Side-chain preferences at the interface of a nanobody and a PIN domain

A phenylalanine on one helix of the target lay among five side chains of the starting nanobody. The target was a PIN domain-containing protein from a Cyclobacteriaceae bacterium, and the site around this ring was mostly helical. All structures and binding outcomes described here were computed predictions, and none was measured experimentally.

Target sequence: MEKLFLDTNLLLDFVLDRKPFSDQAERIIQLRFTHKKRLFTSALSIANVAYVVRKAGQNPFQVIAEMMDWVEIVNLTKAEFSQTIKSTFKDFEDALQFYTALEVGADVIITRDLKDFSSSSIPVNSPTQYLRTIKE

Starting nanobody sequence: QVQLQESGGGLVQAGGSLRLSCAGSGRTFSNAAMAWFRQAPGKEREFVSSIGSGGIFSVYRDSVKGRFTIARDNAANAVYLQMNSLKPEDTAVYYCAAFFLREEDAYWGQGTQVTVSS

Modelled complex:
């Protein structure tokens, strides 16, 4: 089964229904059911989602509990931080997310912000780009 | 022994409504995402809607958004599909499915027929 690594903003687009991005985020989530894709994100992304949804007036305990039905969480360990420190990425968090995607063996990173992952050896697609490769 | 059983299908006029039910047994489904799929004669099975384990997130096929509503009752180990403004194109066998995160295969019901006449 293909492994998709989802960045923080994709998750937020879905859970907060952030227009105009939420339709594409929903279609990515649908792939778990329609195409048996495995969806992953980092423990860092989950912590960020919890913070943002709380600020938006939602209950983060309920939101995260339900998100864990849809997406598998990749742990962060010292190994990812050590790799990040030695990396050529410009942004620390982006590098950390990349090494987390490597740890799970992700086949593709899904993000609206392609530039953030320009140093990635893993293919990087926007939701729109990835969905064009999917046959209905 | 793990079973999903759909009910509530039938014949209805275009513009009408039906409510489908899916009862789970042999296993609790309260930690599963639940979904409805449908299959018209000569066509592949297609996704209709899904709902997360806590009922917070629902996903819909574009052609049913605004007309269909998925809901669940974890105490009853059940999921429902309210279908409003039915069209002849909605005619199909409707299947309930349960998806567990670390399991590759879903659990499927036997299906219930929905027929929408002009």
């Amino acid at each position: 089964m293909e492994k998709l690594f989802l960045d923080t903003n994709l998750l937020l687009d879905f859970v907060l229904d952030r227009k105009p991005f939420s339709d594409q985020a929903e279609r990515i989530i649908q792939l778990r059911f329609t195409h048996k894709k495995r969806l992953f994100t980092s423990a860092l992304s989950i912590a960020n989602v919890a913070y943002v949804v709380r600020k938006a007036g939602q209950n983060p305990f309920q939101v995260i509990a339900e998100m864990m039905d849809w997406v598998e969480i990749v742990n962060l360990t010292k190994a990812e931080f050590s790799q990040t420190i030695k990396s050529t990425f410009k942004d620390f968090e982006d590098a950390l997310q990349f090494y987390t995607a490597l740890e799970v063996g992700a086949d593709v990173i899904i993000t609206r912000d392609l530039k953030d992952f320009s140093s990635s050896s893993i293919p990087v697609n926007s939701p729109t780009q990835y969905l064009r490769t999917i046959k209905e | 022994q793990v079973q999903l059983q759909e009910s509530g299908g039938g014949l209805v006029q275009a513009g009408g409504s039906l409510r489908l039910s899916c009862a789970g047994s042999g296993r609790t489904f309260s930690n599963a995402a639940m979904a409805w799929f449908r299959q018209a004669p000569g066509k592949e099975r297609e996704f209709v809607s899904s709902i997360g384990s806590g009922g917070i997130f629902s996903v819909y096929r574009d052609s049913v958004k605004g007309r269909f509503t998925i809901a669940r009752d974890n105490a009853a180990n059940a999921v429902y599909l309210q279908m409003n403004s039915l069209k002849p194109e909605d005619t199909a066998v409707y299947y309930c499915a349960a998806f567990f995160l670390r399991e590759e295969d879903a659990y499927w019901g036997q299906g219930t027929q929905v027929t929408v006449s002009s």

Residues are numbered sequentially along each chain, not by an antibody scheme. The ring was target Phe33, and around it lay binder Ala33, Phe37, Phe47, Ser50 and Phe99. Of the nanobody's three binding loops, CDR1 to CDR3, the second hydrogen-bonded through its backbone to target Glu66 and Asp69. Each mutant was compared with the parent sequence, meaning the best design up to that point.

The first mutant, Gly52→Pro/Phe57→Trp, altered CDR2. The Gly52 backbone had bonded to target Glu66, while Phe57 had nestled among target Phe14, Val15, Val63, Glu66 and Trp70. The mutant came out behind in the prediction. Proline, which has no amide hydrogen, touched Glu66 without the bond, and tryptophan reached only Phe14 and Glu66. Either the missing bond or a poor fit of the larger ring could have been responsible.

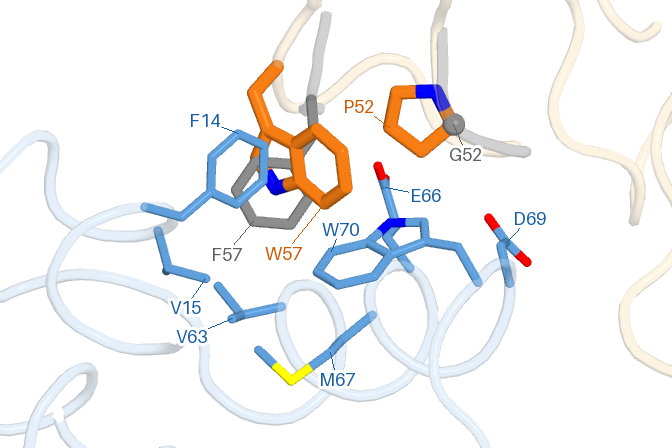
Gly52→Pro/Phe57→Trp, with old side chains in gray, new ones in orange, and target residues including Phe14, Glu66 and Trp70 in blue. Each close-up shows one of several predicted models, with close polar atoms joined by dashes; a bond that most other predictions lack is treated as absent in the text.

In Ile56→Gln/Val59→Phe/Phe99→Glu, the CDR2 isoleucine had rested on target Gln62 and Glu66, the valine on Phe14, Glu26, Gln30 and Trp70, and the CDR3 phenylalanine on Phe33. The prediction placed this combination behind the parent sequence. Gln56 hydrogen-bonded to target Gln58, Phe59 extended to Ile29 and Phe33, and Glu99 formed a salt bridge with Arg32. However, binder positions 33, 37 and 99 all lost their packing against target Phe33, which may have outweighed those additions.

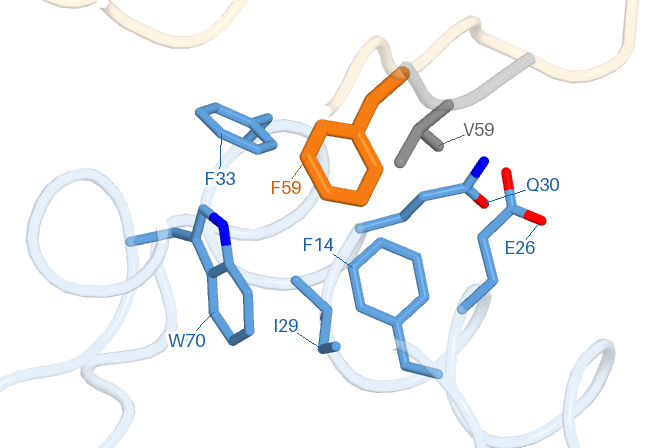
Val59→Phe among target Phe14, Glu26, Ile29, Gln30, Phe33 and Trp70.

Phe100→Tyr added a hydroxyl to a CDR3 residue that had only grazed target Arg32. It came out about level and was not retained. Tyr100 bonded to Arg32 through its backbone, an interaction that needs no hydroxyl, while binder Gly52 lost its bond to target Glu66.

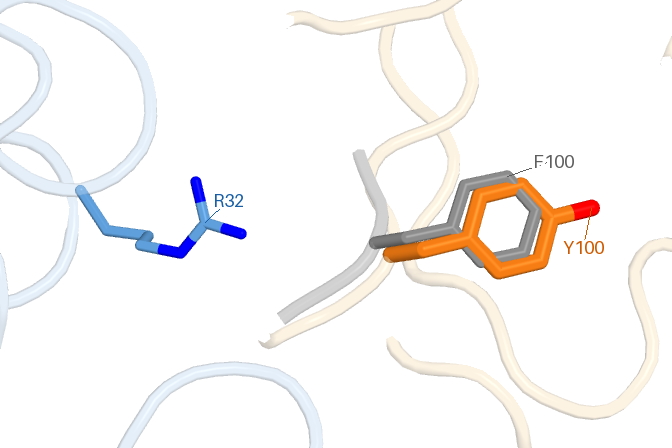
Phe100→Tyr beside target Arg32.

In CDR1, Asn31→Ser shortened a residue at the fringe of target Asp69. The prediction scarcely separated mutant from parent sequence, and the edit was dropped. Serine's contact was just as marginal, suggesting that neither side chain contributed much.

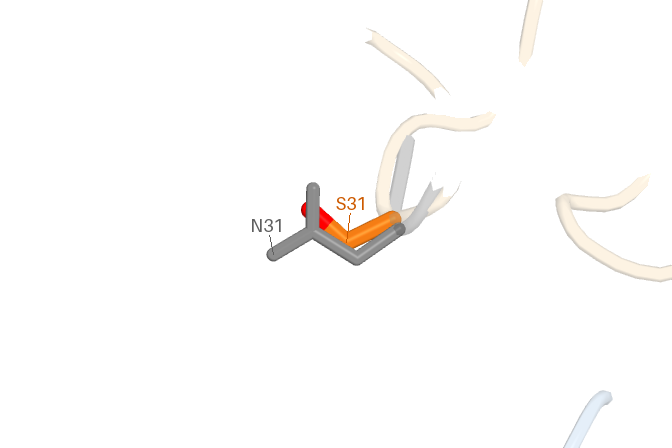
Asn31→Ser, with no target residue near enough to be drawn.

Ser50→Tyr enlarged a CDR2 residue lying against target Phe33. This mutant came out ahead in the prediction and became the parent sequence. Tyrosine kept that contact and hydrogen-bonded to target Trp70, and the backbone of binder Phe100 gained a bond to target Arg32. Meanwhile, binder Phe47 left Phe33, and the Gly52 and Tyr60 backbones lost bonds to target Glu66 and Glu26, respectively. Bridging two target aromatics with one side chain plausibly more than repaid these losses.

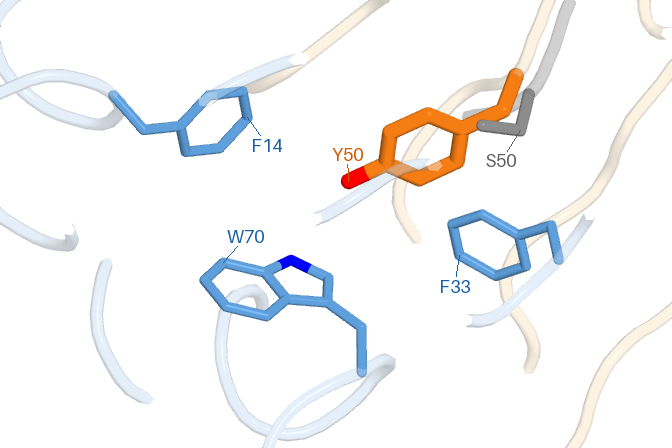
Ser50→Tyr with target Phe14, Phe33 and Trp70.

Tyr50→Asp/Phe100→Tyr replaced both that bridging tyrosine and the residue whose backbone held target Arg32. It fell far behind in the prediction. Asp50 still touched target Phe33 but made no bond to Trp70, Tyr100 had no stable partner, and framework Asp62 lost its salt bridge to target Arg27. Since Phe100→Tyr had been neutral in the earlier background, the likelier cause was a carboxylate placed against an aromatic surface, where shedding water is costly.

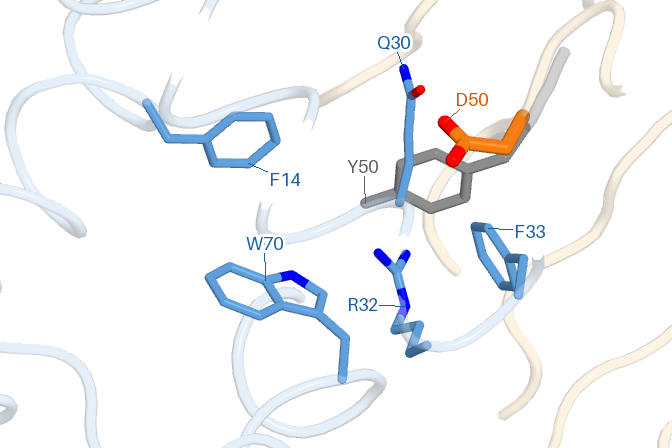
Tyr50→Asp near target Phe14, Gln30, Arg32, Phe33 and Trp70.

Gly54→Ser/Phe57→Gln changed two CDR2 residues whose backbones bonded to target Glu66; in this parent sequence, Phe57 also covered target Phe14, Val15 and Val63. The pair came out far behind. Both backbone bonds survived, but Gln57 gave up the two valines and hydrogen-bonded to target Trp70, which lost its bond to binder Tyr50. A polar amide was probably a poor substitute for a ring on this hydrophobic patch.

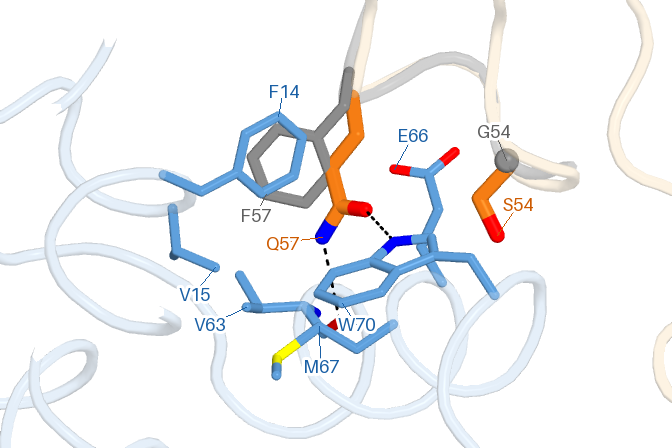
Gly54→Ser/Phe57→Gln with target Phe14, Val15, Val63, Glu66 and Trp70.

The next mutant was Tyr50→Ser/Ile56→Leu/Leu101→Ile. Tyr50 had linked target Phe33 and Trp70, Ile56 had lain on Gln62 and Glu66, and Leu101 in CDR3 had run along Asp69 to Glu72. The prediction was roughly a tie, so the parent sequence stood. The bond to Trp70 disappeared and Ile101 missed target Val71, but Leu56 added Val63. In the framework, Phe47 returned to target Phe33, and the Tyr60 backbone bonded to Glu26 and Gln30. These gains may have offset removal of the tyrosine.

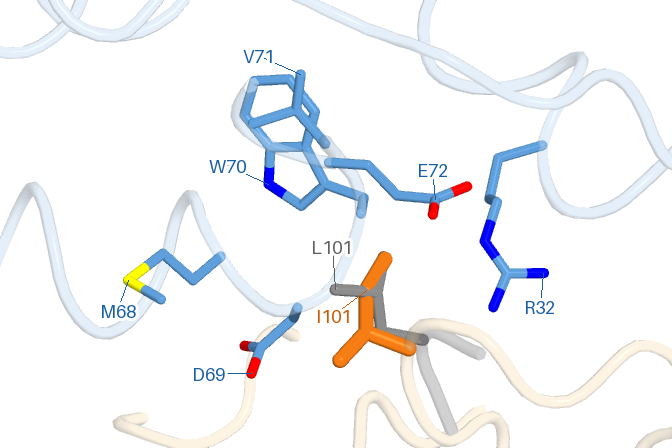
Leu101→Ile, one of the three edits, beside target Arg32 and Met68 to Glu72.

Leu101→Asn put a polar group in place of the leucine that lay along target Asp69 to Glu72. It finished about even with the parent sequence and was set aside. Asparagine exchanged that packing for a hydrogen bond to the backbone of target Met68, apparently a trade of similar value.

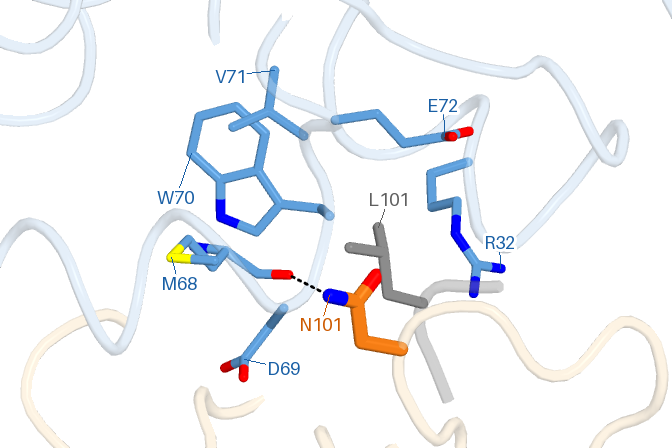
Leu101→Asn beside target Arg32 and Met68 to Glu72.

Leu101→Ile, now on its own, moved the branch point of the side chain facing the same stretch. It too came out level and was not kept. Isoleucine retained target Asp69, Trp70 and Glu72 but not Val71. Together with the asparagine result, this suggested a tolerant position.

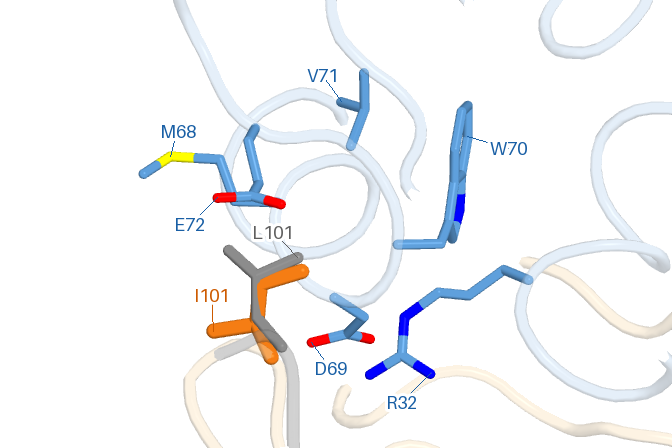
Leu101→Ile alone, with target Arg32 and Met68 to Glu72.

Gly52→Arg/Phe57→His/Val59→Asp made three changes in CDR2. Gly52 had brushed target Glu66 and Asp69, Phe57 had covered the patch around Phe14, and Val59 had met Phe14, Glu26 and Gln30. The mutant came out far behind in the prediction. Its position on the target could not be modelled reliably, so no new contacts could be read. Loss of hydrophobic surface and an acid near target Glu26 were possible causes on chemical grounds alone.

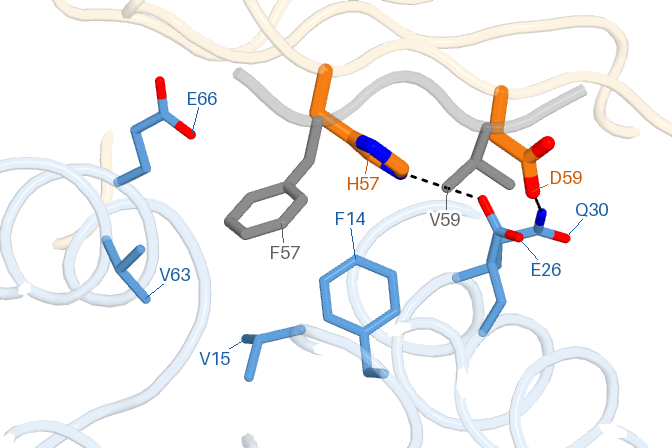
Phe57→His/Val59→Asp with target Phe14, Val15, Glu26, Gln30, Val63 and Glu66.

Gly55→Glu/Phe57→Asn replaced a glycine bonded to target Glu66, along with the ring over Phe14, Val15 and Val63. The prediction left it behind by a wide margin. The backbone bonds persisted, but Asn57 packed only against Phe14, although binder Ile56 now reached Val63. Uncovering the patch was a likely cost, and the new acid near Glu66 may have added repulsion.

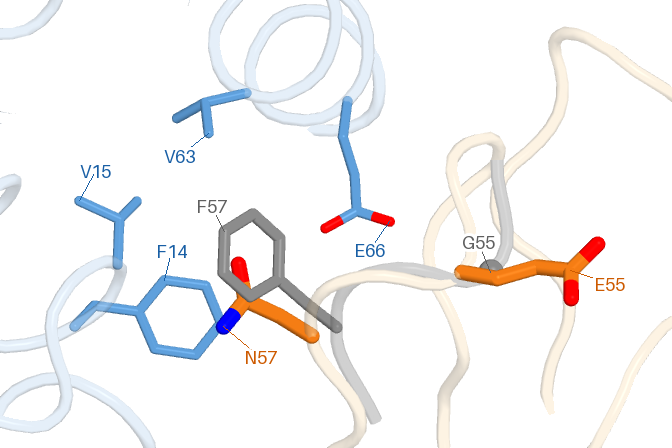
Gly55→Glu/Phe57→Asn with target Phe14, Val15, Val63 and Glu66.

Gly52→His/Glu104→Tyr introduced rings where Gly52 had skimmed target Glu66 and Asp69 and where Glu104, in CDR3, had touched Met1. This mutant came out behind. His52 lay against target Phe14 and bonded to Trp70 and the Glu66 backbone, while Tyr104 contacted Met1 and Arg32 and bonded to Arg38 and Glu72. These richer contacts did not explain the result, though binder Tyr50 did lose its bond to Trp70.

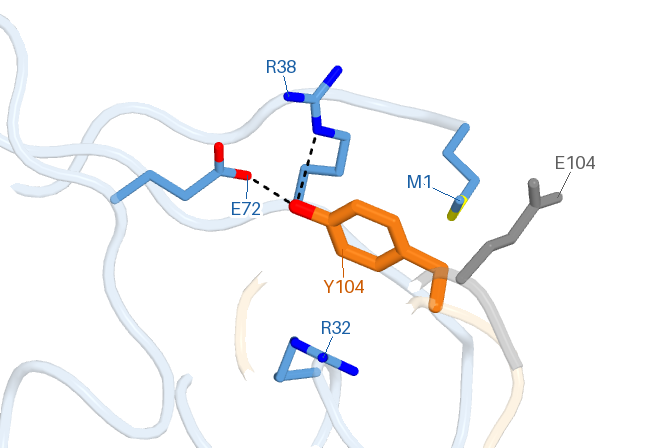
Glu104→Tyr among target Met1, Arg32, Arg38 and Glu72.

Ala33→Ile/Tyr50→Ser/Gly54→Leu spanned CDR1 and CDR2. Binder Ala33 and Tyr50 had both touched target Phe33, with Tyr50 also bonded to Trp70, and Gly54 had offered only its backbone to Glu66. The prediction put this mutant ahead, and all three edits passed into the parent sequence. Ile33 reached target Asp69 and Trp70 as well as Phe33, and Leu54 added packing against Gln62 and Glu66 while keeping the backbone bond. Binder Phe47, Phe57 and Tyr60 recovered contacts with target Phe33, Trp70 and Glu26, respectively, whereas CDR3 lost contacts with Arg32, Lys36 and Trp70. Broader nonpolar packing probably accounted for the gain, although no single edit could be credited.

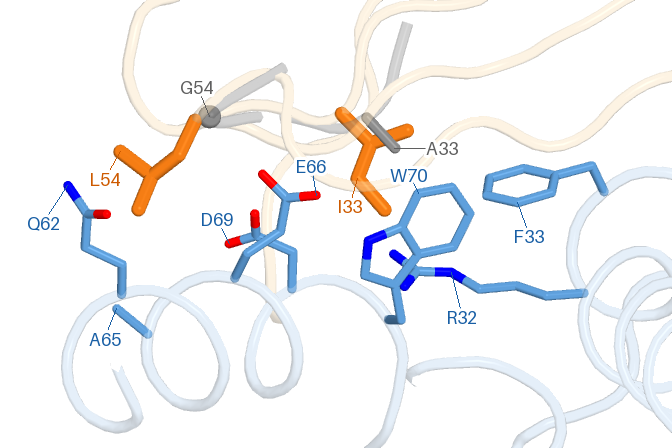
Ala33→Ile/Gly54→Leu with target Phe33, Gln62, Glu66, Asp69 and Trp70.

Ile56→Leu/Leu101→Ile was then made in this background, where Ile56 lay on target Gln62 and Glu66 and Leu101 hardly reached Met68. The pair came out ahead in the prediction and was carried forward. Leu56 kept the same partners, and Ile101 settled against target Glu72. That contact, or a better fit of leucine against the helix, may have helped. Leu101→Ile alone had been neutral earlier, so any benefit from it presumably depended on its surroundings.

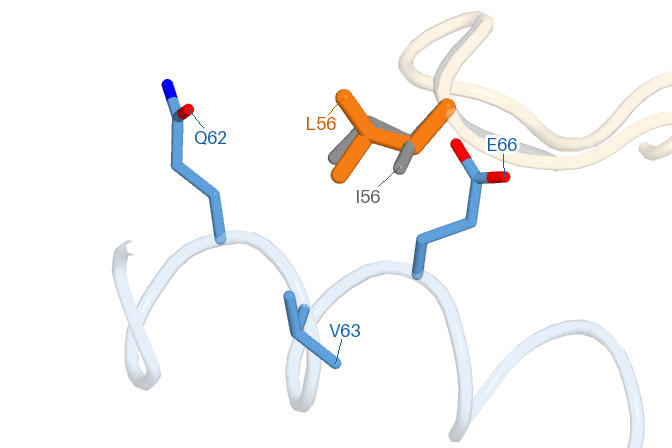
Ile56→Leu against target Gln62, Val63 and Glu66.

Phe57→Leu/Arg102→Lys exchanged the ring seated among target Phe14, Val15, Val63, Glu66 and Trp70, and a CDR3 arginine in glancing contact with Glu72. The mutant drew about level, leaving the parent sequence unchanged. Leu57 held all of those partners except Val63, and Lys102 lay against Glu72. Hydrophobic character thus seemed to matter more than aromaticity at position 57, unless the lysine masked a loss.

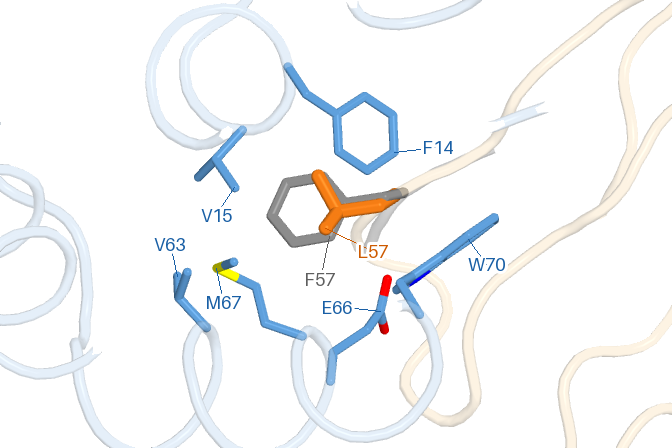
Phe57→Leu among target Phe14, Val15, Val63, Glu66 and Trp70.

In Ser50→His/Ser58→Arg/Phe99→Met, binder Ser50 and Phe99 had flanked target Phe33, and Ser58 had lightly contacted Phe14 and Glu26. The result fell behind in the prediction. His50 and Met99 both stayed on Phe33, and CDR3 gained contacts with target Arg32, but Arg58 found no lasting partner. Binder Phe47 came away from target Phe33 and Thr34, and Phe57 from Trp70, so disturbed packing of neighbouring residues was a plausible cause.

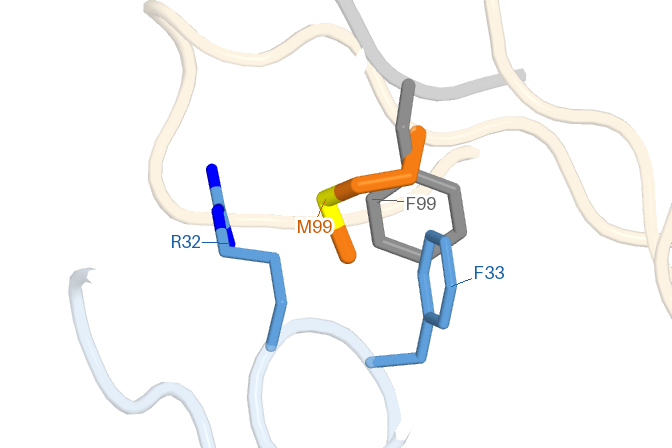
Phe99→Met beside target Arg32 and Phe33.

Ile33→Gly/Gly55→Asp/Arg102→Asn removed the side chain spanning target Phe33, Asp69 and Trp70, and replaced a glycine bonded to Glu66 and an arginine at the edge of Glu72. It came out far behind the parent sequence. Neither Gly33 nor Asn102 held a stable contact, and binder Phe57 and Val59 both lost target Trp70, though Asp55 kept the backbone bond. A gap beside the target aromatics and an acid near Glu66 could each have contributed.

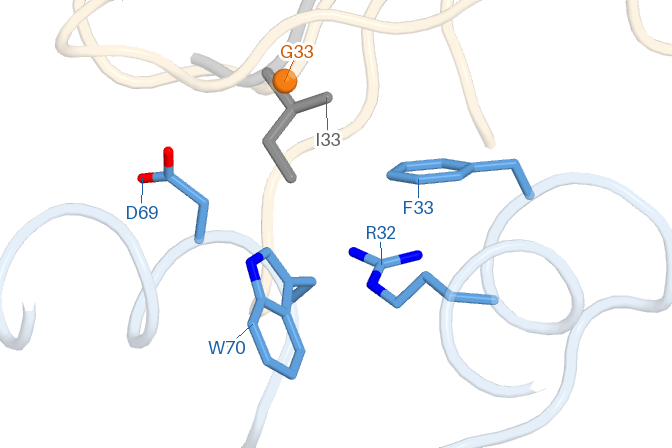
Ile33→Gly with target Arg32, Phe33, Asp69 and Trp70.

The best design overall therefore carried Ala33→Ile/Gly54→Leu/Ile56→Leu/Leu101→Ile, with position 50 back at its original serine. It came out far ahead of the starting nanobody in the prediction, and its interface was modelled with confidence.

Final sequence: QVQLQESGGGLVQAGGSLRLSCAGSGRTFSNAIMAWFRQAPGKEREFVSSIGSLGLFSVYRDSVKGRFTIARDNAANAVYLQMNSLKPEDTAVYYCAAFFIREEDAYWGQGTQVTVSS

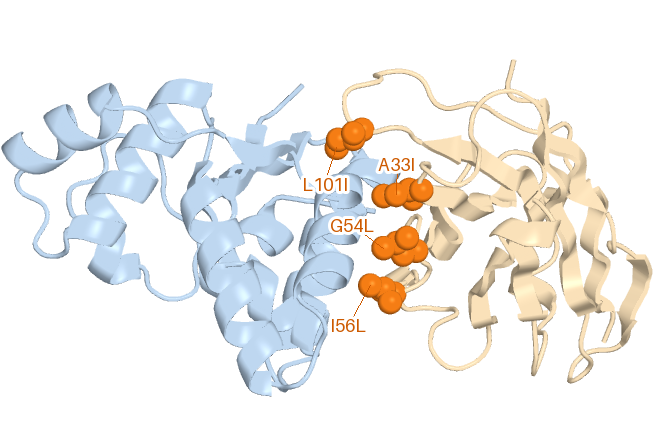
The final complex, with the target in pale blue, the binder in pale orange and side chains that differ from the start as orange spheres.

Taken together, the predictions favored nonpolar cover over target Phe33, Trp70 and the patch around Phe14. Binder Ile33, Phe37, Phe47 and Phe99 enclosed Phe33, while Phe57 and Val59 covered Phe14 and Trp70. Position 57 appeared to need a hydrophobic side chain such as phenylalanine or leucine. Position 50 favored tyrosine while binder residue 33 was alanine, and accepted serine alongside isoleucine. Leucines at 54 and 56 suited the helix bearing target Gln62 and Glu66, while preserving the CDR2 backbone bonds to Glu66. At the polar rim, binder Ser53 held target Asp69, and framework Tyr60, Asp62 and Lys65 engaged target Asp23, Glu26, Arg27 and Gln30. Binder positions 31, 100 and 101 tolerated the single edits made there.

The predictions disfavored mutants with polar residues or tryptophan at binder position 57, acids at 50, 55, 59 or 99, glycine at 33, or proline, histidine or arginine in place of Gly52, although each of these was seen only alongside other edits. Added hydrogen bonds and salt bridges generally did not make up for lost hydrophobic packing in predicted binding to this site.